The target was a predicted heme/steroid binding protein from Sphingobacterium psychroaquaticum.

Target sequence: MEHDCPTYTKSQLALRNGQDKPEIWVCYKGLIYDVSLSRLWRNGKHYEHWAGQDLTDELADAPHADHVFAKFTVIGKLA

Starting nanobody, numbered sequentially along the chain: EVQLQASGGGLVQAGGSLRLSCAASGSIDGIYFLAWYRQSPGKERELVAKSFGRRTHYADSVKGRFTISNDAAKNTVDLQMNSLKPEDTAVYYCNAANPFIIDPDDPNAEVWGQGTQVTVSS

In silico complex, binder last:
Amino acid sequence: MEHDCPTYTKSQLALRNGQDKPEIWVCYKGLIYDVSLSRLWRNGKHYEHWAGQDLTDELADAPHADHVFAKFTVIGKLA
Amino acid sequence: EVQLQASGGGLVQAGGSLRLSCAASGSIDGIYFLAWYRQSPGKERELVAKSFGRRTHYADSVKGRFTISNDAAKNTVDLQMNSLKPEDTAVYYCNAANPFIIDPDDPNAEVWGQGTQVTVSS
Repeated sequence: MEHDCPTYTKSQLALRNGQDKPEIWVCYKGLIYDVSLSRLWRNGKHYEHWAGQDLTDELADAPHADHVFAKFTVIGKLA
Repeated sequence: EVQLQASGGGLVQAGGSLRLSCAASGSIDGIYFLAWYRQSPGKERELVAKSFGRRTHYADSVKGRFTISNDAAKNTVDLQMNSLKPEDTAVYYCNAANPFIIDPDDPNAEVWGQGTQVTVSS
């Protein structure tokens, strides 16, 4: 049930990169997750190239990717 | 638990090539952001190359000359360095980071290999 999950555009997602806006979100398989709790995203590491992005294709061959995102809060859906 | 061991450094003439290798204990594929950094004396450590999944990124100073790759069967992340210049002289460090680990004190959140010296002579 996802009736209280808002929909965001790709441009709105891209702003949540920890630089333009303080939030750090990523999209995986149509769902947007808040990954801000991970220290590696917040501390100015070069991983910001992937913050605010849809990572579905980059994770296509990754084992356990579905499982990894289960621990993060779902923010909404990608439009 | 992931541990990294870097090797392959050495002395090489300008225009030459070297291949650095970083052996991992445990799995380094899929979820880890993989990188090589370097540090010259008196300078801050700088990113050389990084990869995540199928995507790679290179510092402008090495683009077209260096190639990062991983081999899950050998549990390695390698840096092929071609057309080496004296300004590439540095200690090179491999790095693996799992940005989906929340606990900042988890020893597997970010792992560094020990450095391997690359010296490029004229």

Every structure and outcome here reflects a computed view of the interface, and none was measured in a laboratory.

## Mutant 1: R54K and I102L

What R54K and I102L produced was essentially unaltered predicted binding. In the binder's CDR2, Arg54 had only grazed target Glu58 and Asp61, and lysine still grazed Glu58. In CDR3, Leu102 kept isoleucine's contacts with target Leu37 and Phe72 and added Ser38. Both swaps conserved the side chain's character, which may explain the even result. The starting nanobody remained the working design.

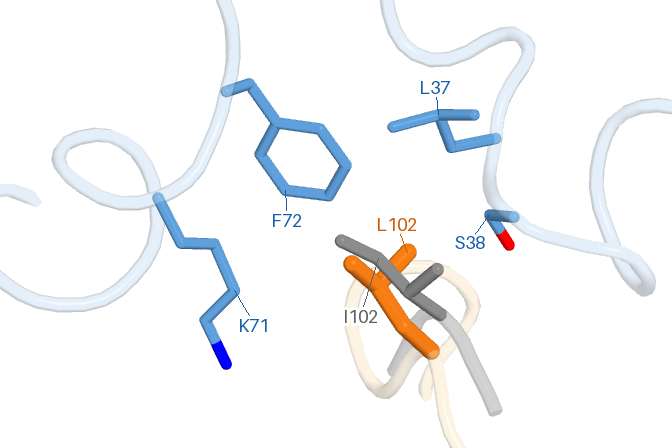
Binder swap I102L is shown with the old side chain gray, the new one orange, and target Leu37, Ser38, Lys71 and Phe72 blue. Each close-up shows one of several predicted models, with close polar atoms joined by dashes; the text follows the consensus of the predictions, so the two can differ.

## Mutant 2: I31E and F52L

With I31E and F52L in place, the nanobody was predicted to bind better. Ile31 in CDR1 had lacked a steady partner, whereas glutamate lay against target Ala62 and His64 and hydrogen-bonded to the histidine. In CDR2, Leu52 retained phenylalanine's contacts with target Trp50, Glu58 and Leu59 but no longer reached Leu55. The new polar contact could explain the gain, although neither swap was tested alone. Both entered the working design.

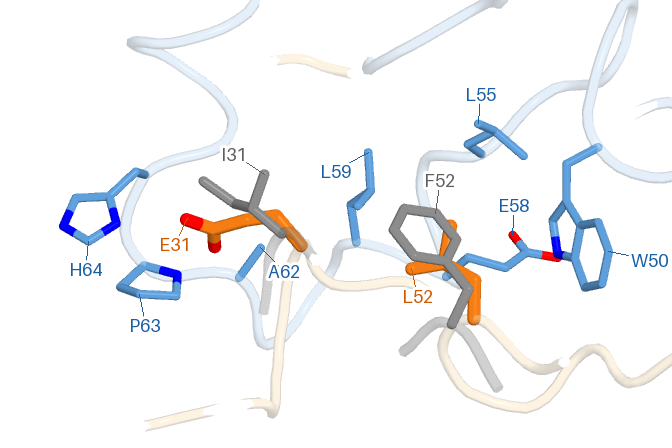
Binder swaps F52L and I31E appear with target Trp50, Leu55, Glu58, Leu59, Ala62 and His64.

## Mutant 3: F33S and I102T

Relative to the working design, the mutant carrying F33S and I102T was expected to bind far worse. Phe33 in CDR1 had nestled among the target's aromatic Trp41, Tyr47 and Trp50, while binder Ile102 had rested on target Leu37, Lys71 and Phe72. The mutant could not be placed reliably, so its contacts were unknown. Small hydroxyl-bearing side chains were presumably poor cover for these largely nonpolar surfaces, and both swaps were dropped.

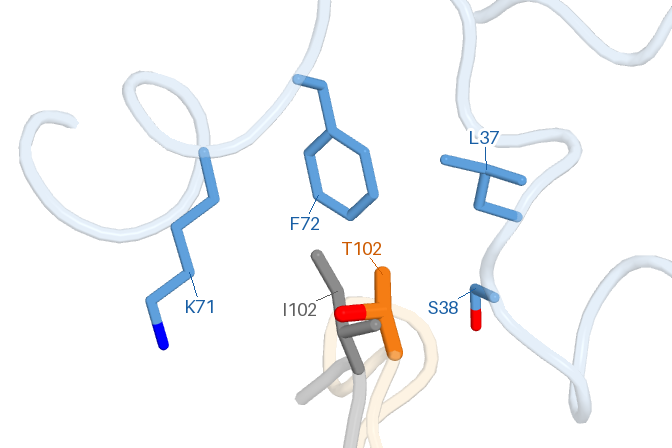
Binder swap I102T is drawn beside target Leu37, Ser38, Lys71 and Phe72.

## Mutant 4: F33S and F100W

The binder was changed by F33S and F100W, and what followed was impaired binding in the prediction. Phe100 in CDR3 had occupied a hydrophobic pocket lined by target Trp41, Leu59, Val68, Phe69 and Phe72. No dependable arrangement emerged to show how tryptophan would sit there. Since both mutants containing F33S had fared badly, suspicion fell on the loss of that ring, leaving the effect of F100W unresolved. Neither swap was kept.

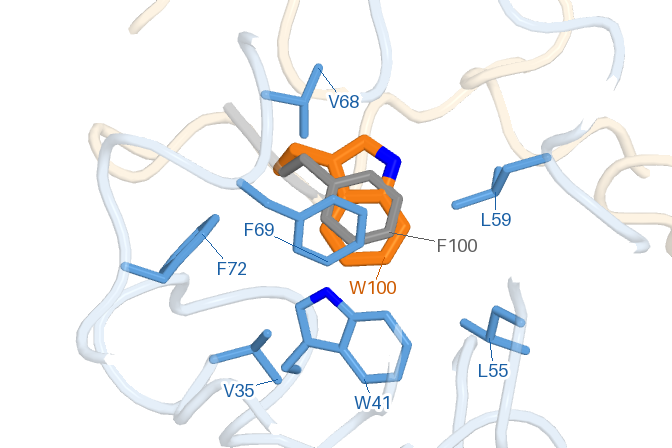
Binder swap F100W is shown among target Val35, Trp41, Leu55, Leu59, Val68, Phe69 and Phe72.

## Mutant 5: R54Q and I101Q

R54Q and I101Q produced weaker computed binding. Binder Arg54 had brushed target Asp57, and glutamine found no lasting partner. In CDR3, Ile101 had skimmed target Ser38, while Gln101 skimmed both Ser38 and Lys71. Elsewhere, binder His57 left target Trp50, and binder Lys50 regained a hydrogen bond to target His49. These mixed changes did not clearly explain the decline, and the working design stayed as it was.

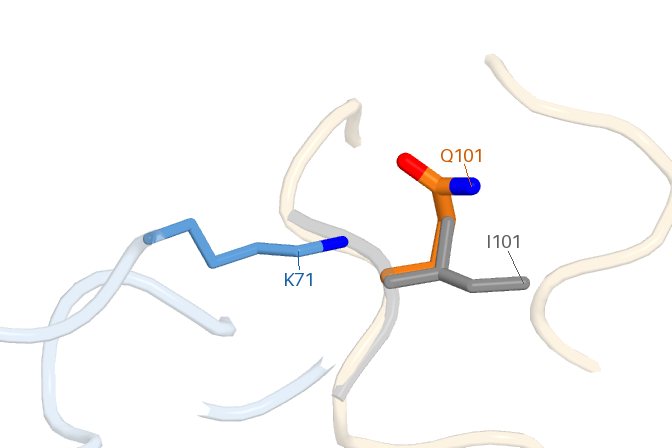
Binder swap I101Q appears next to target Lys71.

## Mutant 6: T56E and I102V

With T56E and I102V in place, modelled binding was about the same. Position 56 in CDR2 made only glancing contact with target Trp50, as either threonine or glutamate. Binder Val102 preserved the contacts with target Leu37, Lys71 and Phe72 and added Ser38. Together with the earlier leucine, this suggested that the patch accepted several branched aliphatic side chains. The swaps were not carried forward.

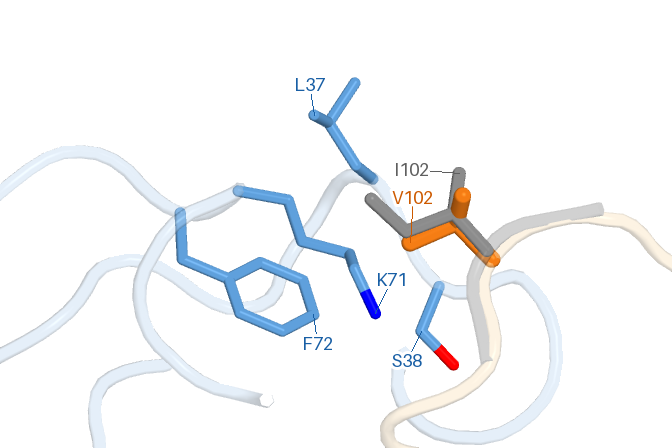
Binder swap I102V is drawn with target Leu37, Ser38, Lys71 and Phe72.

## Mutant 7: G53T and A109V

Compared with the working design, the G53T and A109V mutant was predicted to bind worse. Gly53 in CDR2 and Ala109 in CDR3 had scarcely met target Glu58 and Leu40, respectively. Their replacements pressed against those residues, and Thr53 hydrogen-bonded to the Glu58 backbone. Binder Arg54 also gained a bond to the backbone of target Asp57. The added contacts did not account for the setback, and both swaps were set aside.

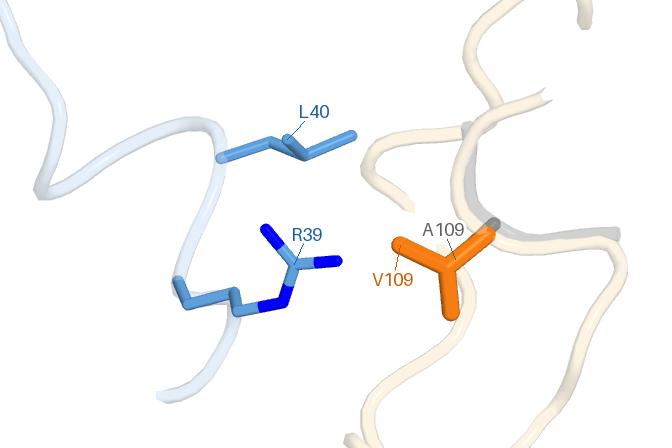
Binder swap A109V is shown near target Arg39 and Leu40.

## Mutant 8: P99L, F100W and E110D

CDR3 was changed by P99L, F100W and E110D, and the result was enhanced predicted binding. Binder Leu99 kept proline's backbone hydrogen bonds to target Ser38 and Trp41 and its contacts with Leu40 and Trp41, while also reaching Tyr47. Binder Trp100 retained phenylalanine's pocket contacts, extended to target Val26, Val35 and Leu55, and made a backbone hydrogen bond to target Lys71. Binder Asp110 lay against target Leu40, as glutamate had.

Fuller occupation of a hydrophobic hollow was a plausible explanation. The result also suggested that F33S had been the liability when it was paired with F100W. All three swaps joined the working design.

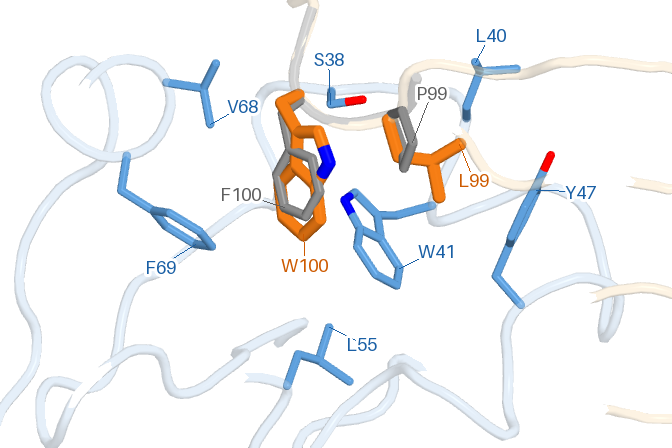
Binder swaps F100W and P99L appear among target Ser38, Leu40, Trp41, Tyr47, Leu55, Val68 and Phe69.

## Mutant 9: D29Q and A109S

What D29Q and A109S produced was weaker modelled binding. Asp29 in CDR1 had rested against target Pro63, which glutamine only brushed, while binder position 109 remained at the fringe of target Leu40. Binder Lys50 lost its hydrogen bond to the target His46 backbone, and the backbone of binder Ile101 lost its bond to target Ser38. This scattered loosening may have been responsible, and neither swap was retained.

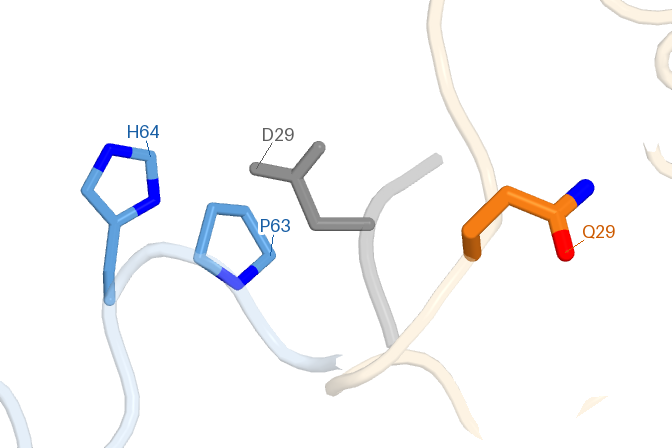
Binder swap D29Q is drawn beside target Pro63 and His64.

## Mutant 10: L99P and W100F

With L99P and W100F restoring the original residues, the nanobody was expected to bind worse. Binder Pro99 gave up target Tyr47, and binder Phe100 lost target Val26, Val35 and Leu55 along with the backbone bond to Lys71. Because binder Asp110 remained, this comparison supported the value of Leu99 and Trp100 as a pair, without separating their contributions. The working design kept both.

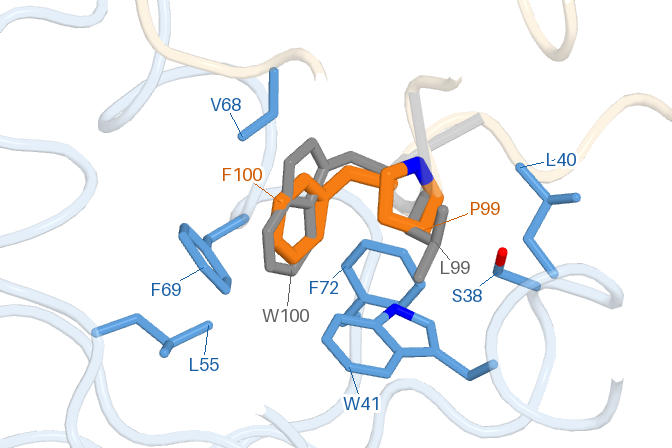
Binder swaps W100F and L99P are shown with target Ser38, Leu40, Trp41, Leu55, Val68, Phe69 and Phe72.

## Mutant 11: E31R, R55G and T56Y

Relative to the working design, E31R, R55G and T56Y gave worse computed binding. Arg55 in CDR2 had lain against target Trp50 and formed a salt bridge with Glu58, but glycine hardly touched either. Binder position 31 traded light contacts with target Leu59, Ala62 and His64 for packing against Val68, and binder Tyr56, like threonine, only grazed target Trp50. Binder Trp100 also lost target Leu55 and Leu59. A new salt bridge from binder Arg54 to target Asp61 apparently could not compensate, and the swaps were discarded.

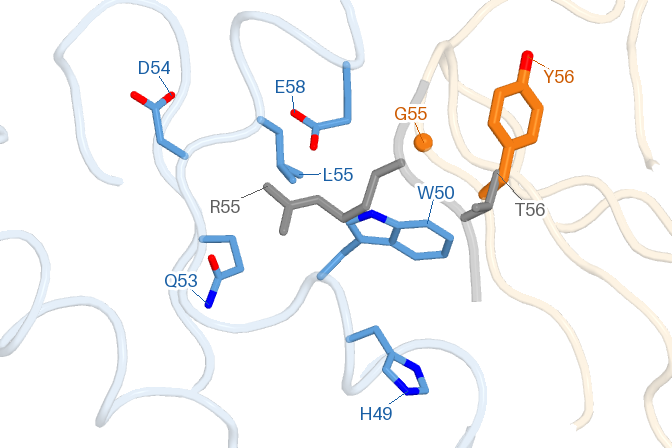
Binder swaps R55G and T56Y appear with target His49, Trp50, Gln53 and Glu58.

## Mutant 12: K50R and D110P

The binder received K50R and D110P, and a severe impairment of predicted binding followed. Lys50 in CDR2 had lain along target Tyr47 and Trp50 and hydrogen-bonded to the His46 backbone, while binder Asp110 had contacted target Leu40. The mutant's placement was too uncertain to interpret. Arginine's broader head may have fitted poorly, or proline may have distorted CDR3. Neither swap was adopted.

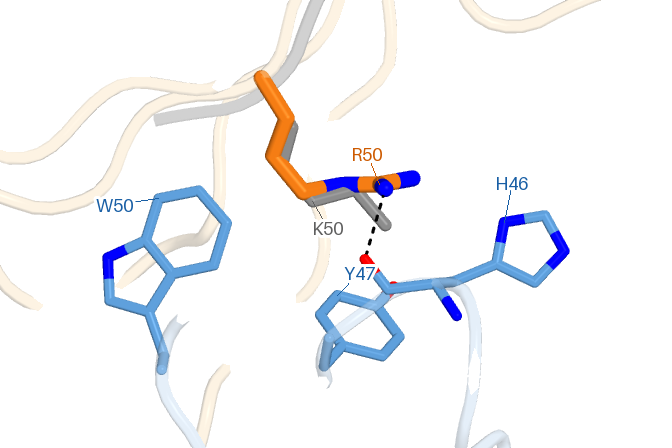
Binder swap K50R is drawn with target His46, Tyr47 and Trp50.

## Mutant 13: R55Q and N98S

R55Q and N98S yielded far weaker binding in the prediction. Neutral glutamine could not reproduce the salt bridge between binder Arg55 and target Glu58. Asn98 in CDR3 had only skimmed target Leu40, though it might have supported the loop's shape. With no trustworthy model of the mutant complex, either swap could have been responsible. The working design was unchanged.

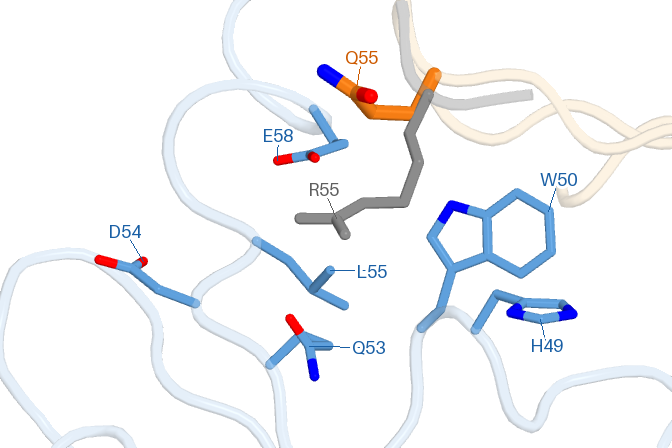
Binder swap R55Q is laid onto the earlier design's pose, beside target His49, Trp50, Gln53 and Glu58.

## Mutant 14: L52F and H57L

With L52F and H57L in CDR2, the nanobody was computed to bind better. Binder Phe52 kept leucine's contacts with target Trp50, Glu58 and Leu59 and added a backbone hydrogen bond to Trp50. Binder His57 had hydrogen-bonded to target His49 and leaned on it and Trp50, whereas leucine merely brushed His46 and Trp50.

Nearby, the binder's framework Leu47 and its Lys50 settled against target His46, and the lysine's hydrogen bond moved from the His46 backbone to that of target Lys45. The benefit may have come from this local rearrangement, especially as the opposite swap at position 52 had also been part of a gain. Both swaps were carried forward.

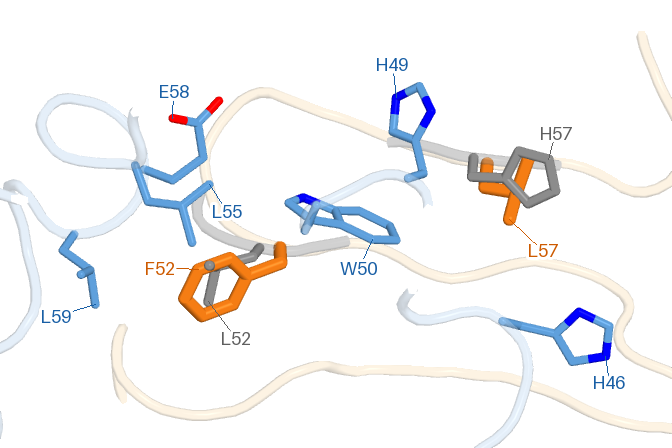
Binder swaps L52F and H57L are shown with target His46, His49, Trp50, Leu55, Glu58 and Leu59.

## Mutant 15: R55E and A109G

Against the working design, the R55E and A109G mutant was predicted to bind far worse. Binder Arg55 had by now added hydrogen bonds to target Gln53 and the His49 backbone to its salt bridge with Glu58. Binder Ala109 had made only faint contact with target Leu40. No reliable complex was obtained, but placing a negative charge beside target Glu58 seemed the likelier cause. Both swaps were dropped.

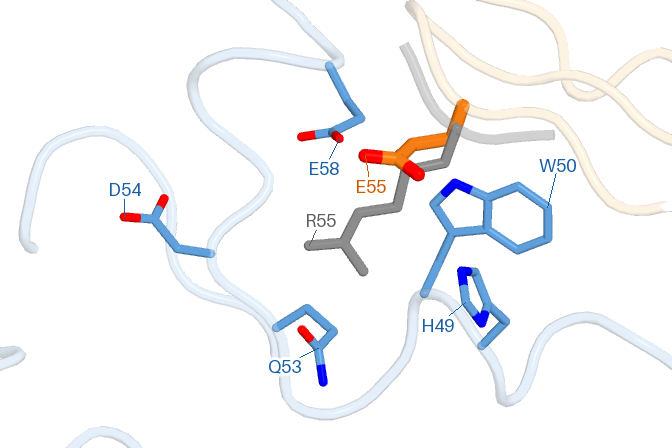
Binder swap R55E is overlaid on the earlier design's pose, with target His49, Trp50, Gln53, Asp54 and Glu58.

## Mutant 16: G53K and W100R

The binder was changed by G53K and W100R, and expected binding fell sharply. Binder Gly53 had lain at the edge of target Glu58, and binder Trp100 had filled the pocket around target Trp41, Val68, Phe69 and Phe72. The mutant could not be positioned with confidence. Burying arginine's charge among nonpolar residues would probably be costly, though losing the glycine may also have mattered. Neither swap was kept.

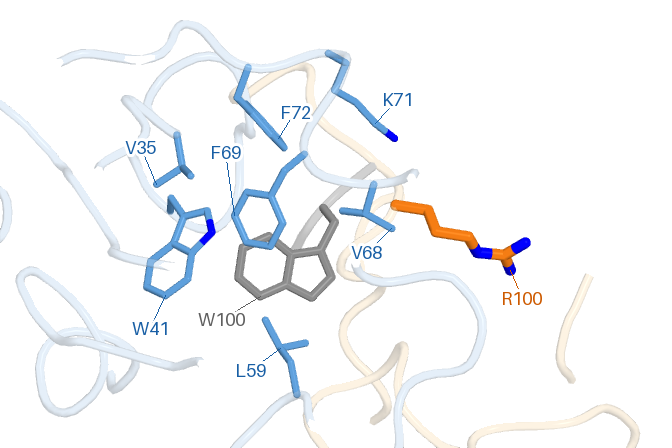
Binder swap W100R is set onto the earlier design's pose, among target Trp41, Leu59, Val68, Phe69 and Phe72.

## Mutant 17: E31M and F52W

What E31M and F52W produced was much weaker predicted binding. Binder Met31 exchanged glutamate's contact with target Ala62 for Leu59, Ala65 and Val68, and binder Trp52 added target Leu55 to phenylalanine's contacts. Meanwhile, binder Trp100 lost target Leu59, and binder Lys50 lost its bond to the target Lys45 backbone. The new side chains may have crowded their neighbours, although the contacts hardly explained so large a decline. The swaps were rejected.

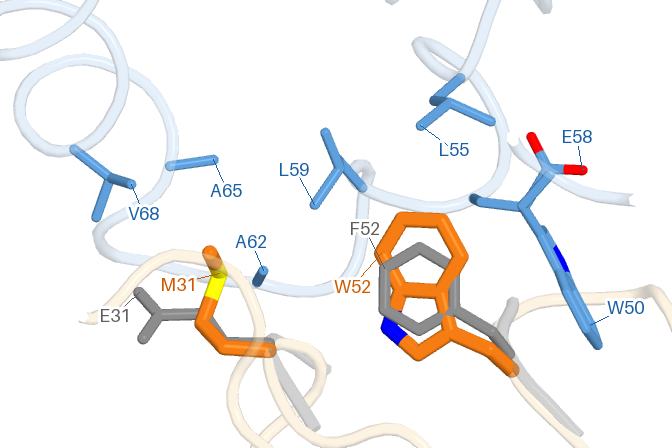
Binder swaps F52W and E31M appear with target Trp50, Leu55, Glu58, Leu59, Ala62, Ala65 and Val68.

## The final design and the target's preferences

Mutant 14 was the best overall. It was predicted to bind far better than the starting nanobody, with moderate confidence in the modelled interface. It carried I31E, H57L, P99L, F100W and E110D, position 52 having returned to phenylalanine.

Final sequence: EVQLQASGGGLVQAGGSLRLSCAASGSIDGEYFLAWYRQSPGKERELVAKSFGRRTLYADSVKGRFTISNDAAKNTVDLQMNSLKPEDTAVYYCNAANLWIIDPDDPNADVWGQGTQVTVSS

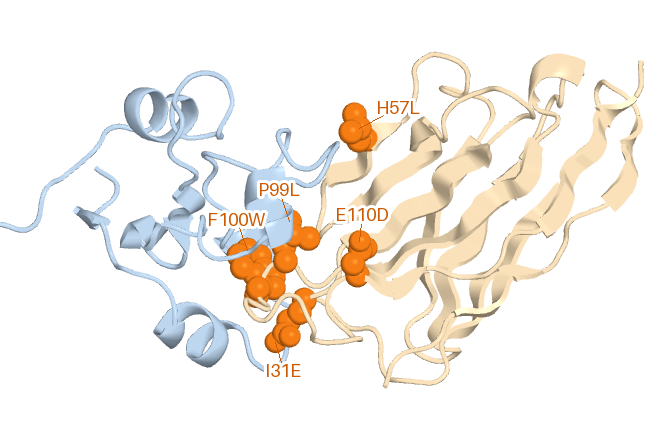
The whole final complex is shown with the target pale blue, the binder pale orange, and side chains that differ from the start as orange spheres.

The predictions favored a binder with a large hydrophobic centre: tryptophan at 100 in the target's nonpolar pocket, paired with leucine at 99 against target Leu40, Trp41 and Tyr47, and phenylalanine at 33 among target Trp41, Tyr47 and Trp50. Binder position 102 accepted isoleucine, leucine or valine, and position 52 accepted phenylalanine or leucine. Around this centre, the favored designs kept binder Lys50 bonded to the target backbone and binder Arg55 paired with target Glu58. Binder Glu31 and Leu57 each accompanied a gain, but neither was tested alone.

The predictions disfavored mutants that put small polar residues at binder positions 33 and 102, placed a charge at 100, or removed or reversed the charge at 55. Those that replaced binder Lys50 or Gly53, or combined Trp52 with Met31, also fared poorly. All these cautions were inferred from combined swaps, and additional contacts alone did not ensure better predicted binding.